Client: Here is the target, a DUF3805 domain-containing protein from a Cellvibrionales bacterium: MSMVQTEWWCLELPDEWSAEMEDDCVTISDCDGVSEIDITVVRKEGGDVDESDLKQFAEDLIADGLQGEAVSAGMASGLLFAYDDDDGAWREWYLGCHSLLIYITYNTEAEHKGLDDAMVDDIISTLVVLEESDLDSDLDSDLESDLESDENSDDE

And here is the starting minibinder: RRFLAALFRYFREEAATMKTRREARELFHALLIVLFNKWNPPSEAKAREIFEEALELFRRRRRRRR

Predicted structure:
Amino acid sequence: MSMVQTEWWCLELPDEWSAEMEDDCVTISDCDGVSEIDITVVRKEGGDVDESDLKQFAEDLIADGLQGEAVSAGMASGLLFAYDDDDGAWREWYLGCHSLLIYITYNTEAEHKGLDDAMVDDIISTLVVLEESDLDSDLDSDLESDLESDENSDDE
Amino acid sequence: RRFLAALFRYFREEAATMKTRREARELFHALLIVLFNKWNPPSEAKAREIFEEALELFRRRRRRRR
Repeated sequence: MSMVQTEWWCLELPDEWSAEMEDDCVTISDCDGVSEIDITVVRKEGGDVDESDLKQFAEDLIADGLQGEAVSAGMASGLLFAYDDDDGAWREWYLGCHSLLIYITYNTEAEHKGLDDAMVDDIISTLVVLEESDLDSDLDSDLESDLESDENSDDE
Repeated sequence: RRFLAALFRYFREEAATMKTRREARELFHALLIVLFNKWNPPSEAKAREIFEEALELFRRRRRRRR
């Protein structure tokens, strides 16, 4: 088991899975590269993520006739969509926790369909939203903003 | 609302030209990356600019063969 941590969330991975982190998205794959989980977050200003927000983000799936299942992962809750296409099997989570929207996709090859589902459920169940890390270093630097002498006009 | 509706309409129009679901989902992830901290509705006019930024990020990420 290893831990994957971002500024906004963390989760635990079995040893057979690895994570690649780029600025704002985490890609998690098994050692054979057959199954892939991608996690992206969005922060809402001015309020908490609610069900209408989640449905708006998922509107293309709803328009395709898919029905979301109400799910939770720790403090986060929202909608899970599962579907198949010619290329394989897909799951998409649209989760909210306070002002954070968490978007997760899982896909796997058609011949592997269903084989990793329980393990993926276990991985997602370890998801924890990090309230303290909702603030990044830029927000902490606001405490020193009087040194910038900012003007409301033509900023550089 | 109107900003997100316009943004997701641009996404849907672009996704309709794509050959695979994977490409469309990769674009959507790129869109959300760019949307981070910008959910507060800039004007609806800003939706096109944000979508074009997402397209640029999507193309960069595809070039890296993710």

How does it sit?

Consultant: All structures and binding outcomes here are computed predictions, not measurements. The binder has three helices, and the second lies across the target's sheet. Its Arg21, Arg22 and Arg25 pair with acidic target residues, while Phe28, Leu32 and Leu35 cover a hydrophobic patch formed by target Val42, Phe57 and Tyr103. The following loop adds Phe36 and Trp39. Helix 1 rests against the target helix bearing Phe57, and helix 3 reaches target Glu22.

Client: Judge p.Leu35Tyr, in helix 2: does binding drop?

Consultant: Yes, predicted binding drops sharply. Leucine rests against target Val42 and Phe57, whereas tyrosine finds no lasting contact. The larger ring probably does not fit there.

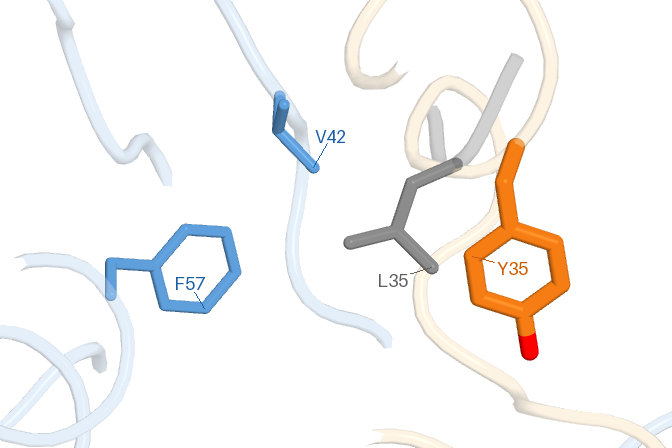
Close-up of p.Leu35Tyr, with the old side chain gray, the new one orange, and target Val42 and Phe57 blue. Here and below, any dashes link polar atoms that lie close in one sampled model; the text follows the consensus of the predictions, so the two can differ.

Client: Rate p.His29Ser, in the same helix.

Consultant: Harmful, by prediction. Histidine lies against target Asp38, Tyr103 and Thr105 and hydrogen-bonds to Thr40 and Thr105. Serine keeps only the Thr40 bond, which suggests that a small polar group cannot replace the ring's coverage of the sheet.

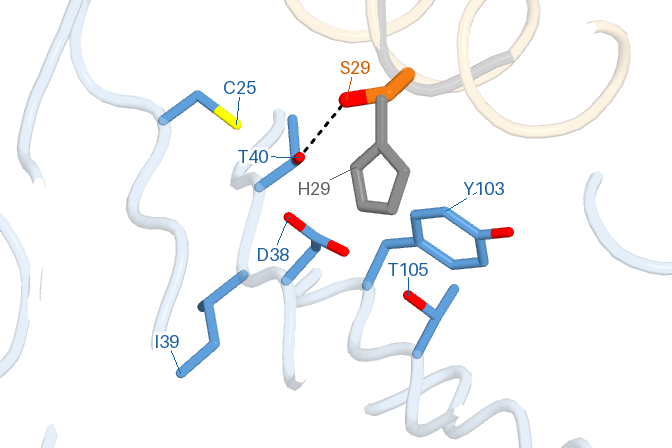
The p.His29Ser edit with target Asp38, Thr40, Tyr103 and Thr105.

Client: Is binding enhanced by p.Asn40Arg, in the loop?

Consultant: No, modelled binding is diminished. Asparagine only grazes target Glu45, while arginine lies against it and forms a salt bridge. That looks favorable, so the contacts do not explain the decline.

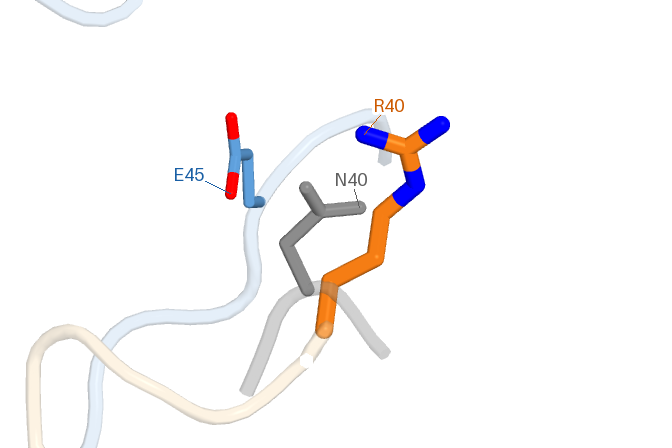
The p.Asn40Arg edit with target Glu45.

Client: Tell me whether p.Arg61Lys, in helix 3, improves affinity.

Consultant: No, predicted affinity drops. Arginine brushes target Glu22 and Cys25, and lysine brushes Glu22 and Asp23. The charge is preserved and binder Arg60 gains a salt bridge to target Asp23, so the cause is unclear.

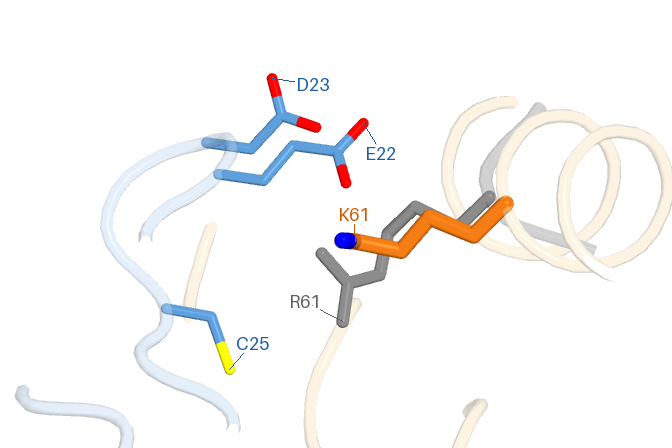
The p.Arg61Lys edit with target Glu22, Asp23 and Cys25.

Client: Does binding drop with p.Trp39Ile, in the loop?

Consultant: Yes, it drops steeply in the model. Tryptophan spreads over target Val42, Arg43, Lys44, Val49, Asp53, Phe57 and Leu101, and isoleucine has no stable partner. Hydrophobicity alone seems insufficient without the reach of the broad indole ring.

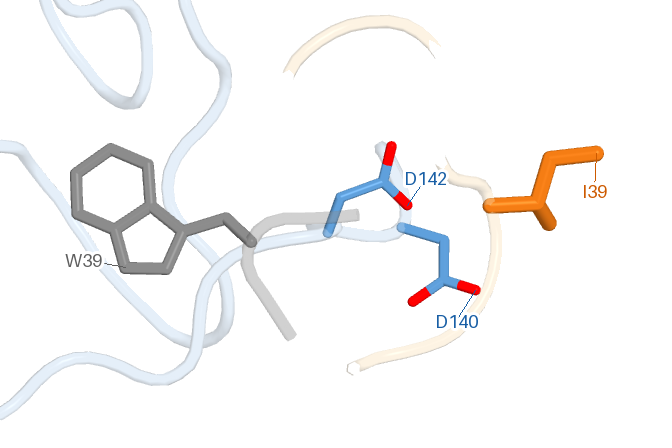
The p.Trp39Ile edit with target Asp140 and Asp142, the old binder overlaid on the new pose.

Client: How would you rate p.Lys38Gln, also in the loop?

Consultant: Beneficial to predicted binding, and this design becomes the current lead. Neither residue keeps contact with the target, so the interface offers no direct explanation. Removing the charge might affect how the loop settles.

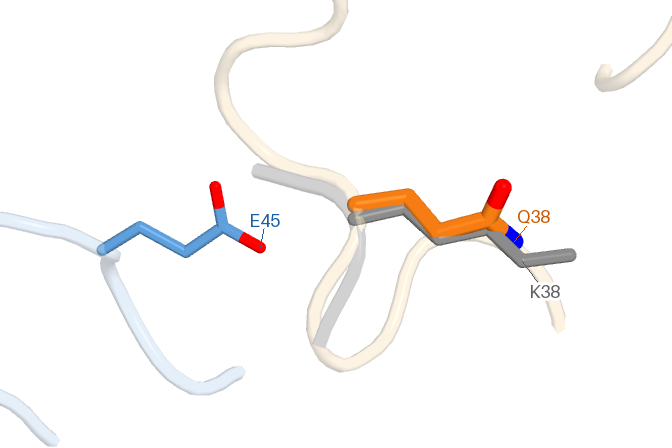
The p.Lys38Gln edit with target Glu45.

Client: With Gln38 carried forward, does p.Phe28Lys in helix 2 enhance binding?

Consultant: No, computed binding is essentially unaltered, so the edit is not kept. Phenylalanine sits against target Phe57 and Tyr103. Lysine retains the Tyr103 contact, forms a salt bridge with Asp60, and hydrogen-bonds to Tyr94 and the Phe57 backbone. These polar links plausibly offset the lost aromatic packing.

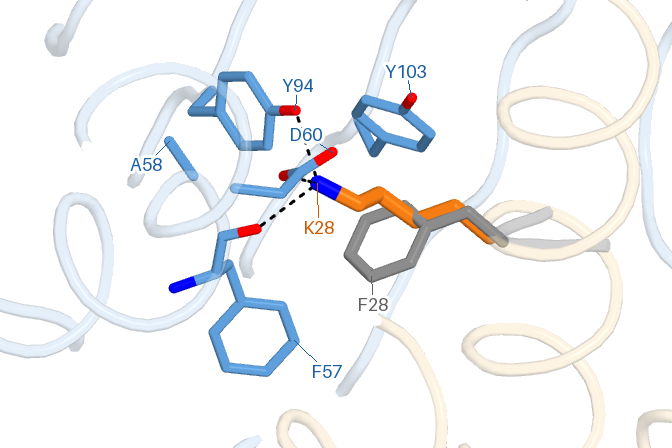
The p.Phe28Lys edit with target Phe57, Asp60, Tyr94 and Tyr103.

Client: Does the loop edit p.Asn40Gly improve affinity?

Consultant: No, expected affinity falls a long way. Both residues merely skim target Glu45, and binder Trp39 even gains a backbone hydrogen bond to it. Since arginine also does worse here, asparagine may support the loop's shape, though the contacts do not show this.

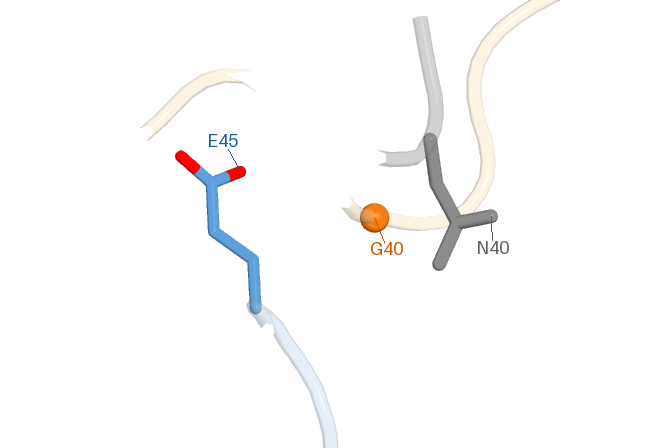
The p.Asn40Gly edit with target Glu45.

Client: Judge p.Asn37Pro, in the same loop: does binding drop?

Consultant: Yes, it is predicted to drop. In the current lead, asparagine lightly touches target Arg43 and Glu45, while proline brushes only Glu45. Proline restricts the backbone and lacks an amide hydrogen, which may suit this loop poorly.

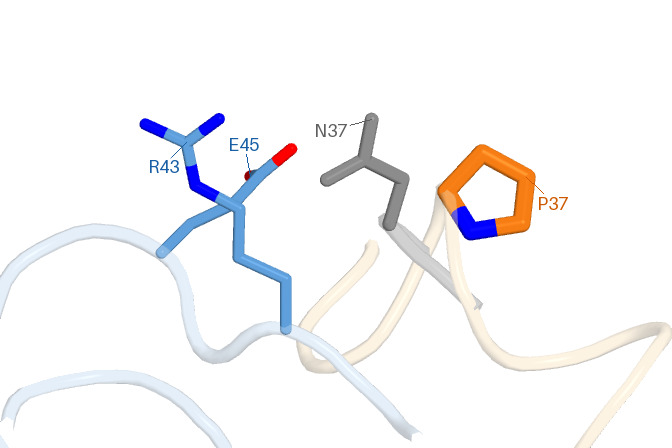
The p.Asn37Pro edit with target Arg43 and Glu45.

Client: Rate p.Ile33Tyr, in helix 2.

Consultant: Most likely harmful, the model says. Isoleucine nestles against target Asp23 and Cys25, whereas tyrosine meets Asp24. Binder Arg61 loses the salt bridge it has with target Asp23 in the current lead, although binder Arg65 gains one with Asp38. The bulky ring may disturb the fit along this edge.

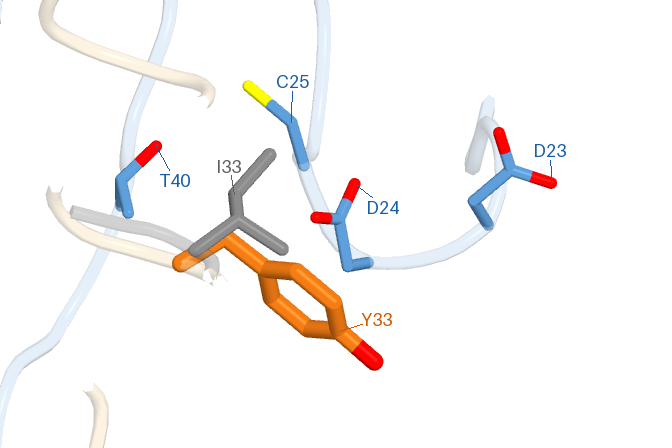
The p.Ile33Tyr edit with target Asp23, Asp24, Cys25 and Thr40.

Client: Is binding enhanced by p.Asn37Lys?

Consultant: No, predicted binding is greatly diminished. This loop residue trades its faint contacts with target Arg43 and Glu45 for a salt bridge with Asp24. The new partner suggests a shifted pose, which an attractive charge pair apparently cannot make up for.

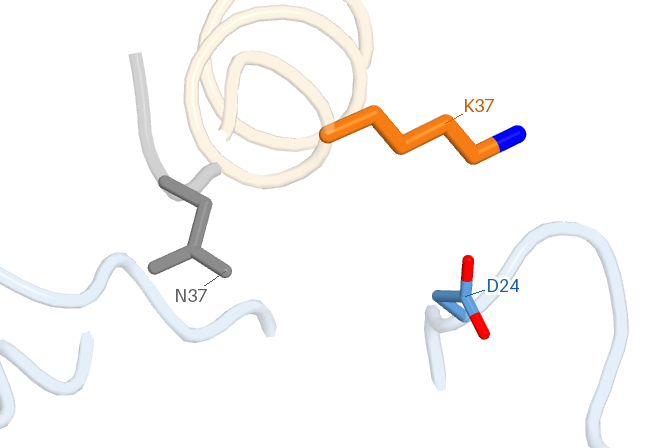
The p.Asn37Lys edit with target Asp24, the old binder overlaid on the new pose.

Client: Tell me whether p.Asn37Asp improves affinity.

Consultant: Yes, predicted affinity improves, making this the current lead. Aspartate settles against target Arg43, which asparagine only grazed, and binder Phe36 and Trp39 both gain hydrogen bonds to the Arg43 backbone. A short acidic side chain beside that positive residue may seat the loop in a way lysine and proline cannot.

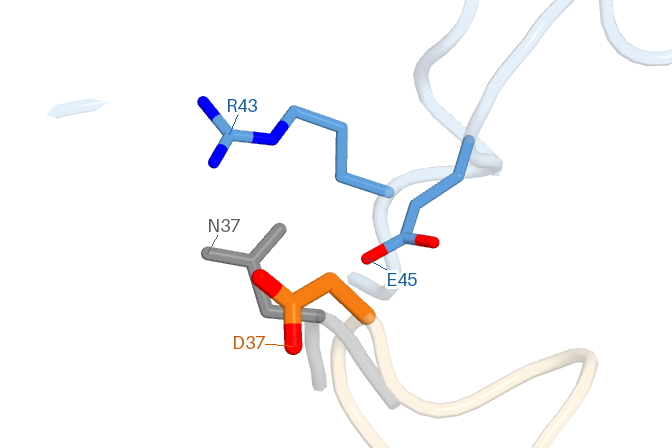
The p.Asn37Asp edit with target Arg43 and Glu45.

Client: With Asp37 and Gln38 in place, does binding drop with p.Arg61Tyr in helix 3?

Consultant: Yes, modelled binding drops. Arginine now hydrogen-bonds to the backbone of target Glu22 and pairs with the charge of Asp23. Tyrosine bonds to both backbones and leans on Asp23, but forfeits the salt bridge. The Asp37 contact and Trp39 hydrogen bond to target Arg43 also disappear. Charge may contribute, but lysine's earlier decline suggests it is not the whole explanation.

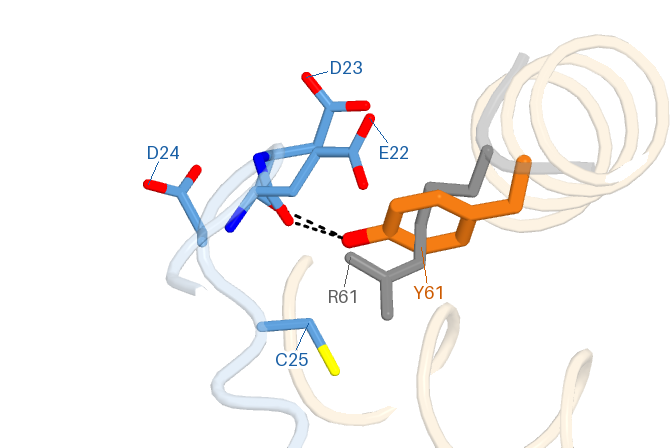
The p.Arg61Tyr edit with target Glu22, Asp23, Asp24 and Cys25.

Client: Rate p.Arg22Tyr, early in helix 2.

Consultant: Neutral for predicted binding, so the current lead stands. Arginine forms a salt bridge with target Glu36, rests on Trp90 and hydrogen-bonds to Asn107. Tyrosine lies against each of them and hydrogen-bonds to Glu36. Broader packing probably compensates for the missing charge.

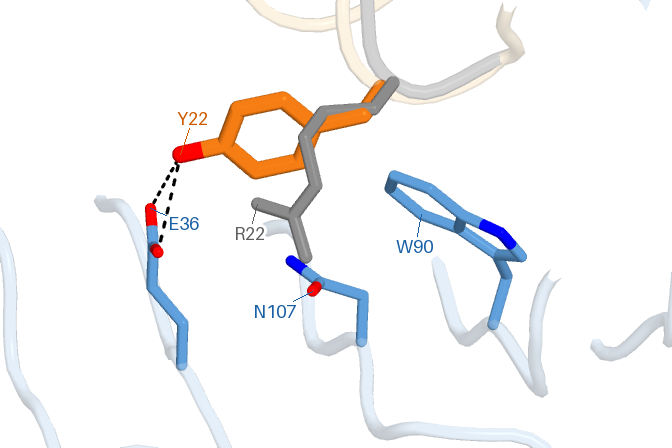
The p.Arg22Tyr edit with target Glu36, Trp90 and Asn107.

Client: Is binding enhanced by p.Phe36Asn, in the loop?

Consultant: No, it is diminished in the prediction. Phenylalanine covers target Trp8, Val41, Val42 and Arg43. Asparagine keeps only Val42 and a hydrogen bond to the Arg43 backbone, while binder Asp37 loses its Arg43 contact and Trp39 its hydrogen bond. The ring appears both to bury surface and to position its neighbors.

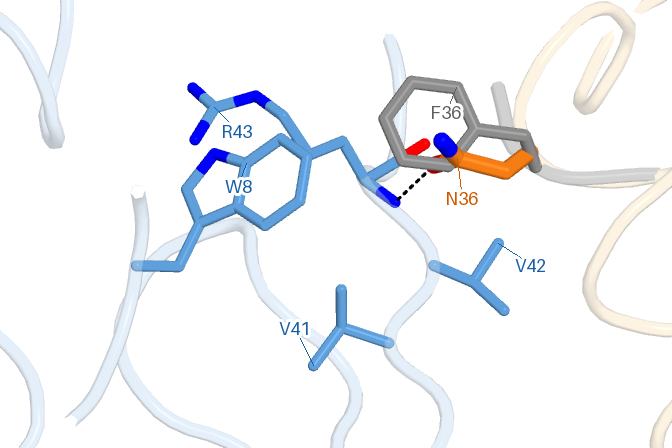
The p.Phe36Asn edit with target Trp8, Val41, Val42 and Arg43.

Client: Does p.Trp39Gln improve affinity?

Consultant: No, computed affinity drops heavily. Tryptophan's packing around target Val42, Phe57 and Leu101 gives way to a glancing touch on Glu45. Binder Phe36 loses its backbone bond to target Arg43, and Asp37 its contact there. With isoleucine also faring badly, the indole looks like the loop's anchor.

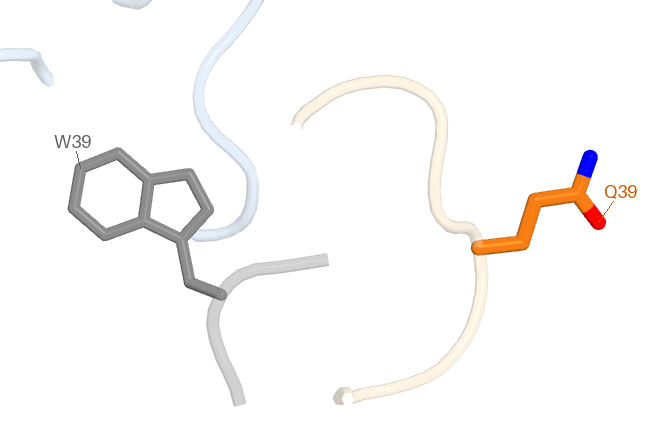
The p.Trp39Gln edit, with the old binder overlaid on the new pose.

Client: Judge p.Ile33Val: does binding drop?

Consultant: No, predicted binding holds steady, and the current lead stays. Packing moves from target Asp23 and Cys25 to Asp24, and binder Arg65 gains a salt bridge with target Asp38. Tyrosine makes those same changes, so its penalty more likely reflects its bulk or the lost Arg61 bridge.

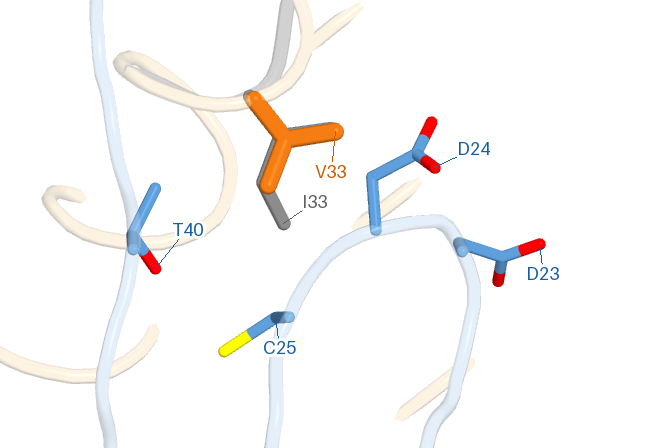
The p.Ile33Val edit with target Asp23, Asp24, Cys25 and Thr40.

Client: Rate p.Leu32Tyr, in helix 2.

Consultant: Very harmful, by prediction. Tyrosine keeps leucine's contacts with target Val42, Phe57 and Tyr103 and adds Thr40 and Leu101. However, binder Phe28 leaves target Phe57, and the Asp37 contact and Trp39 hydrogen bond to target Arg43 vanish. The larger ring may act as a wedge, touching more while displacing its neighbors.

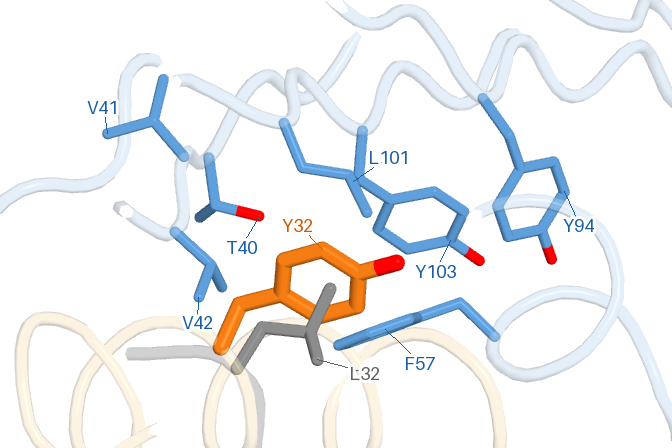
The p.Leu32Tyr edit with target Thr40, Val42, Phe57, Leu101 and Tyr103.

Client: Which design is best overall?

Consultant: The one carrying p.Asn37Asp + p.Lys38Gln. Its predicted binding is far better than the start's, and its interface is modelled with confidence. Its sequence is: RRFLAALFRYFREEAATMKTRREARELFHALLIVLFDQWNPPSEAKAREIFEEALELFRRRRRRRR

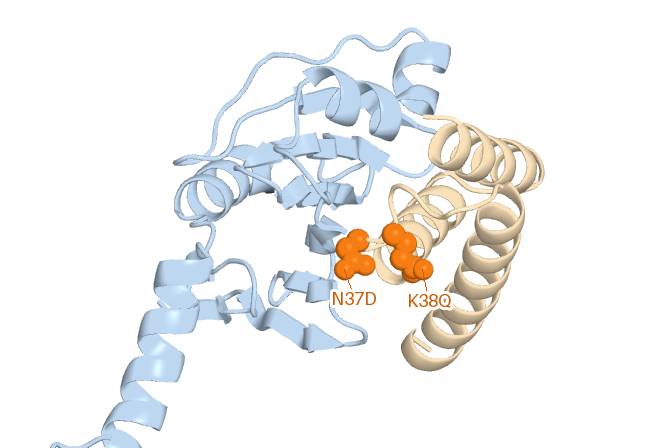
The final complex, with the target pale blue, the binder pale orange, and the side chains changed by p.Asn37Asp + p.Lys38Gln as orange spheres.

Client: What does this target want from a binder?

Consultant: The predictions favor a closely fitted hydrophobic center: binder Leu32 and Leu35 on the patch around target Phe57, with the rings of Phe36 and Trp39 around target Val42 and Arg43. In that binder loop they prefer acidic Asp37 and, for less evident reasons, Gln38 and Asn40. They also favor His29 on the target's sheet and Arg61 beside its acidic Glu22 and Asp23.

There is latitude where a replacement offers comparable interactions, as binder Tyr22, Lys28 and Val33 each do. The predictions argue against tyrosine at binder positions 32, 33, 35 or 61, giving up the rings at 29, 36 or 39, proline or lysine at 37, lysine at 61, and arginine or glycine at 40. Although this target surface is acidic, an added salt bridge does not by itself bring better predicted binding.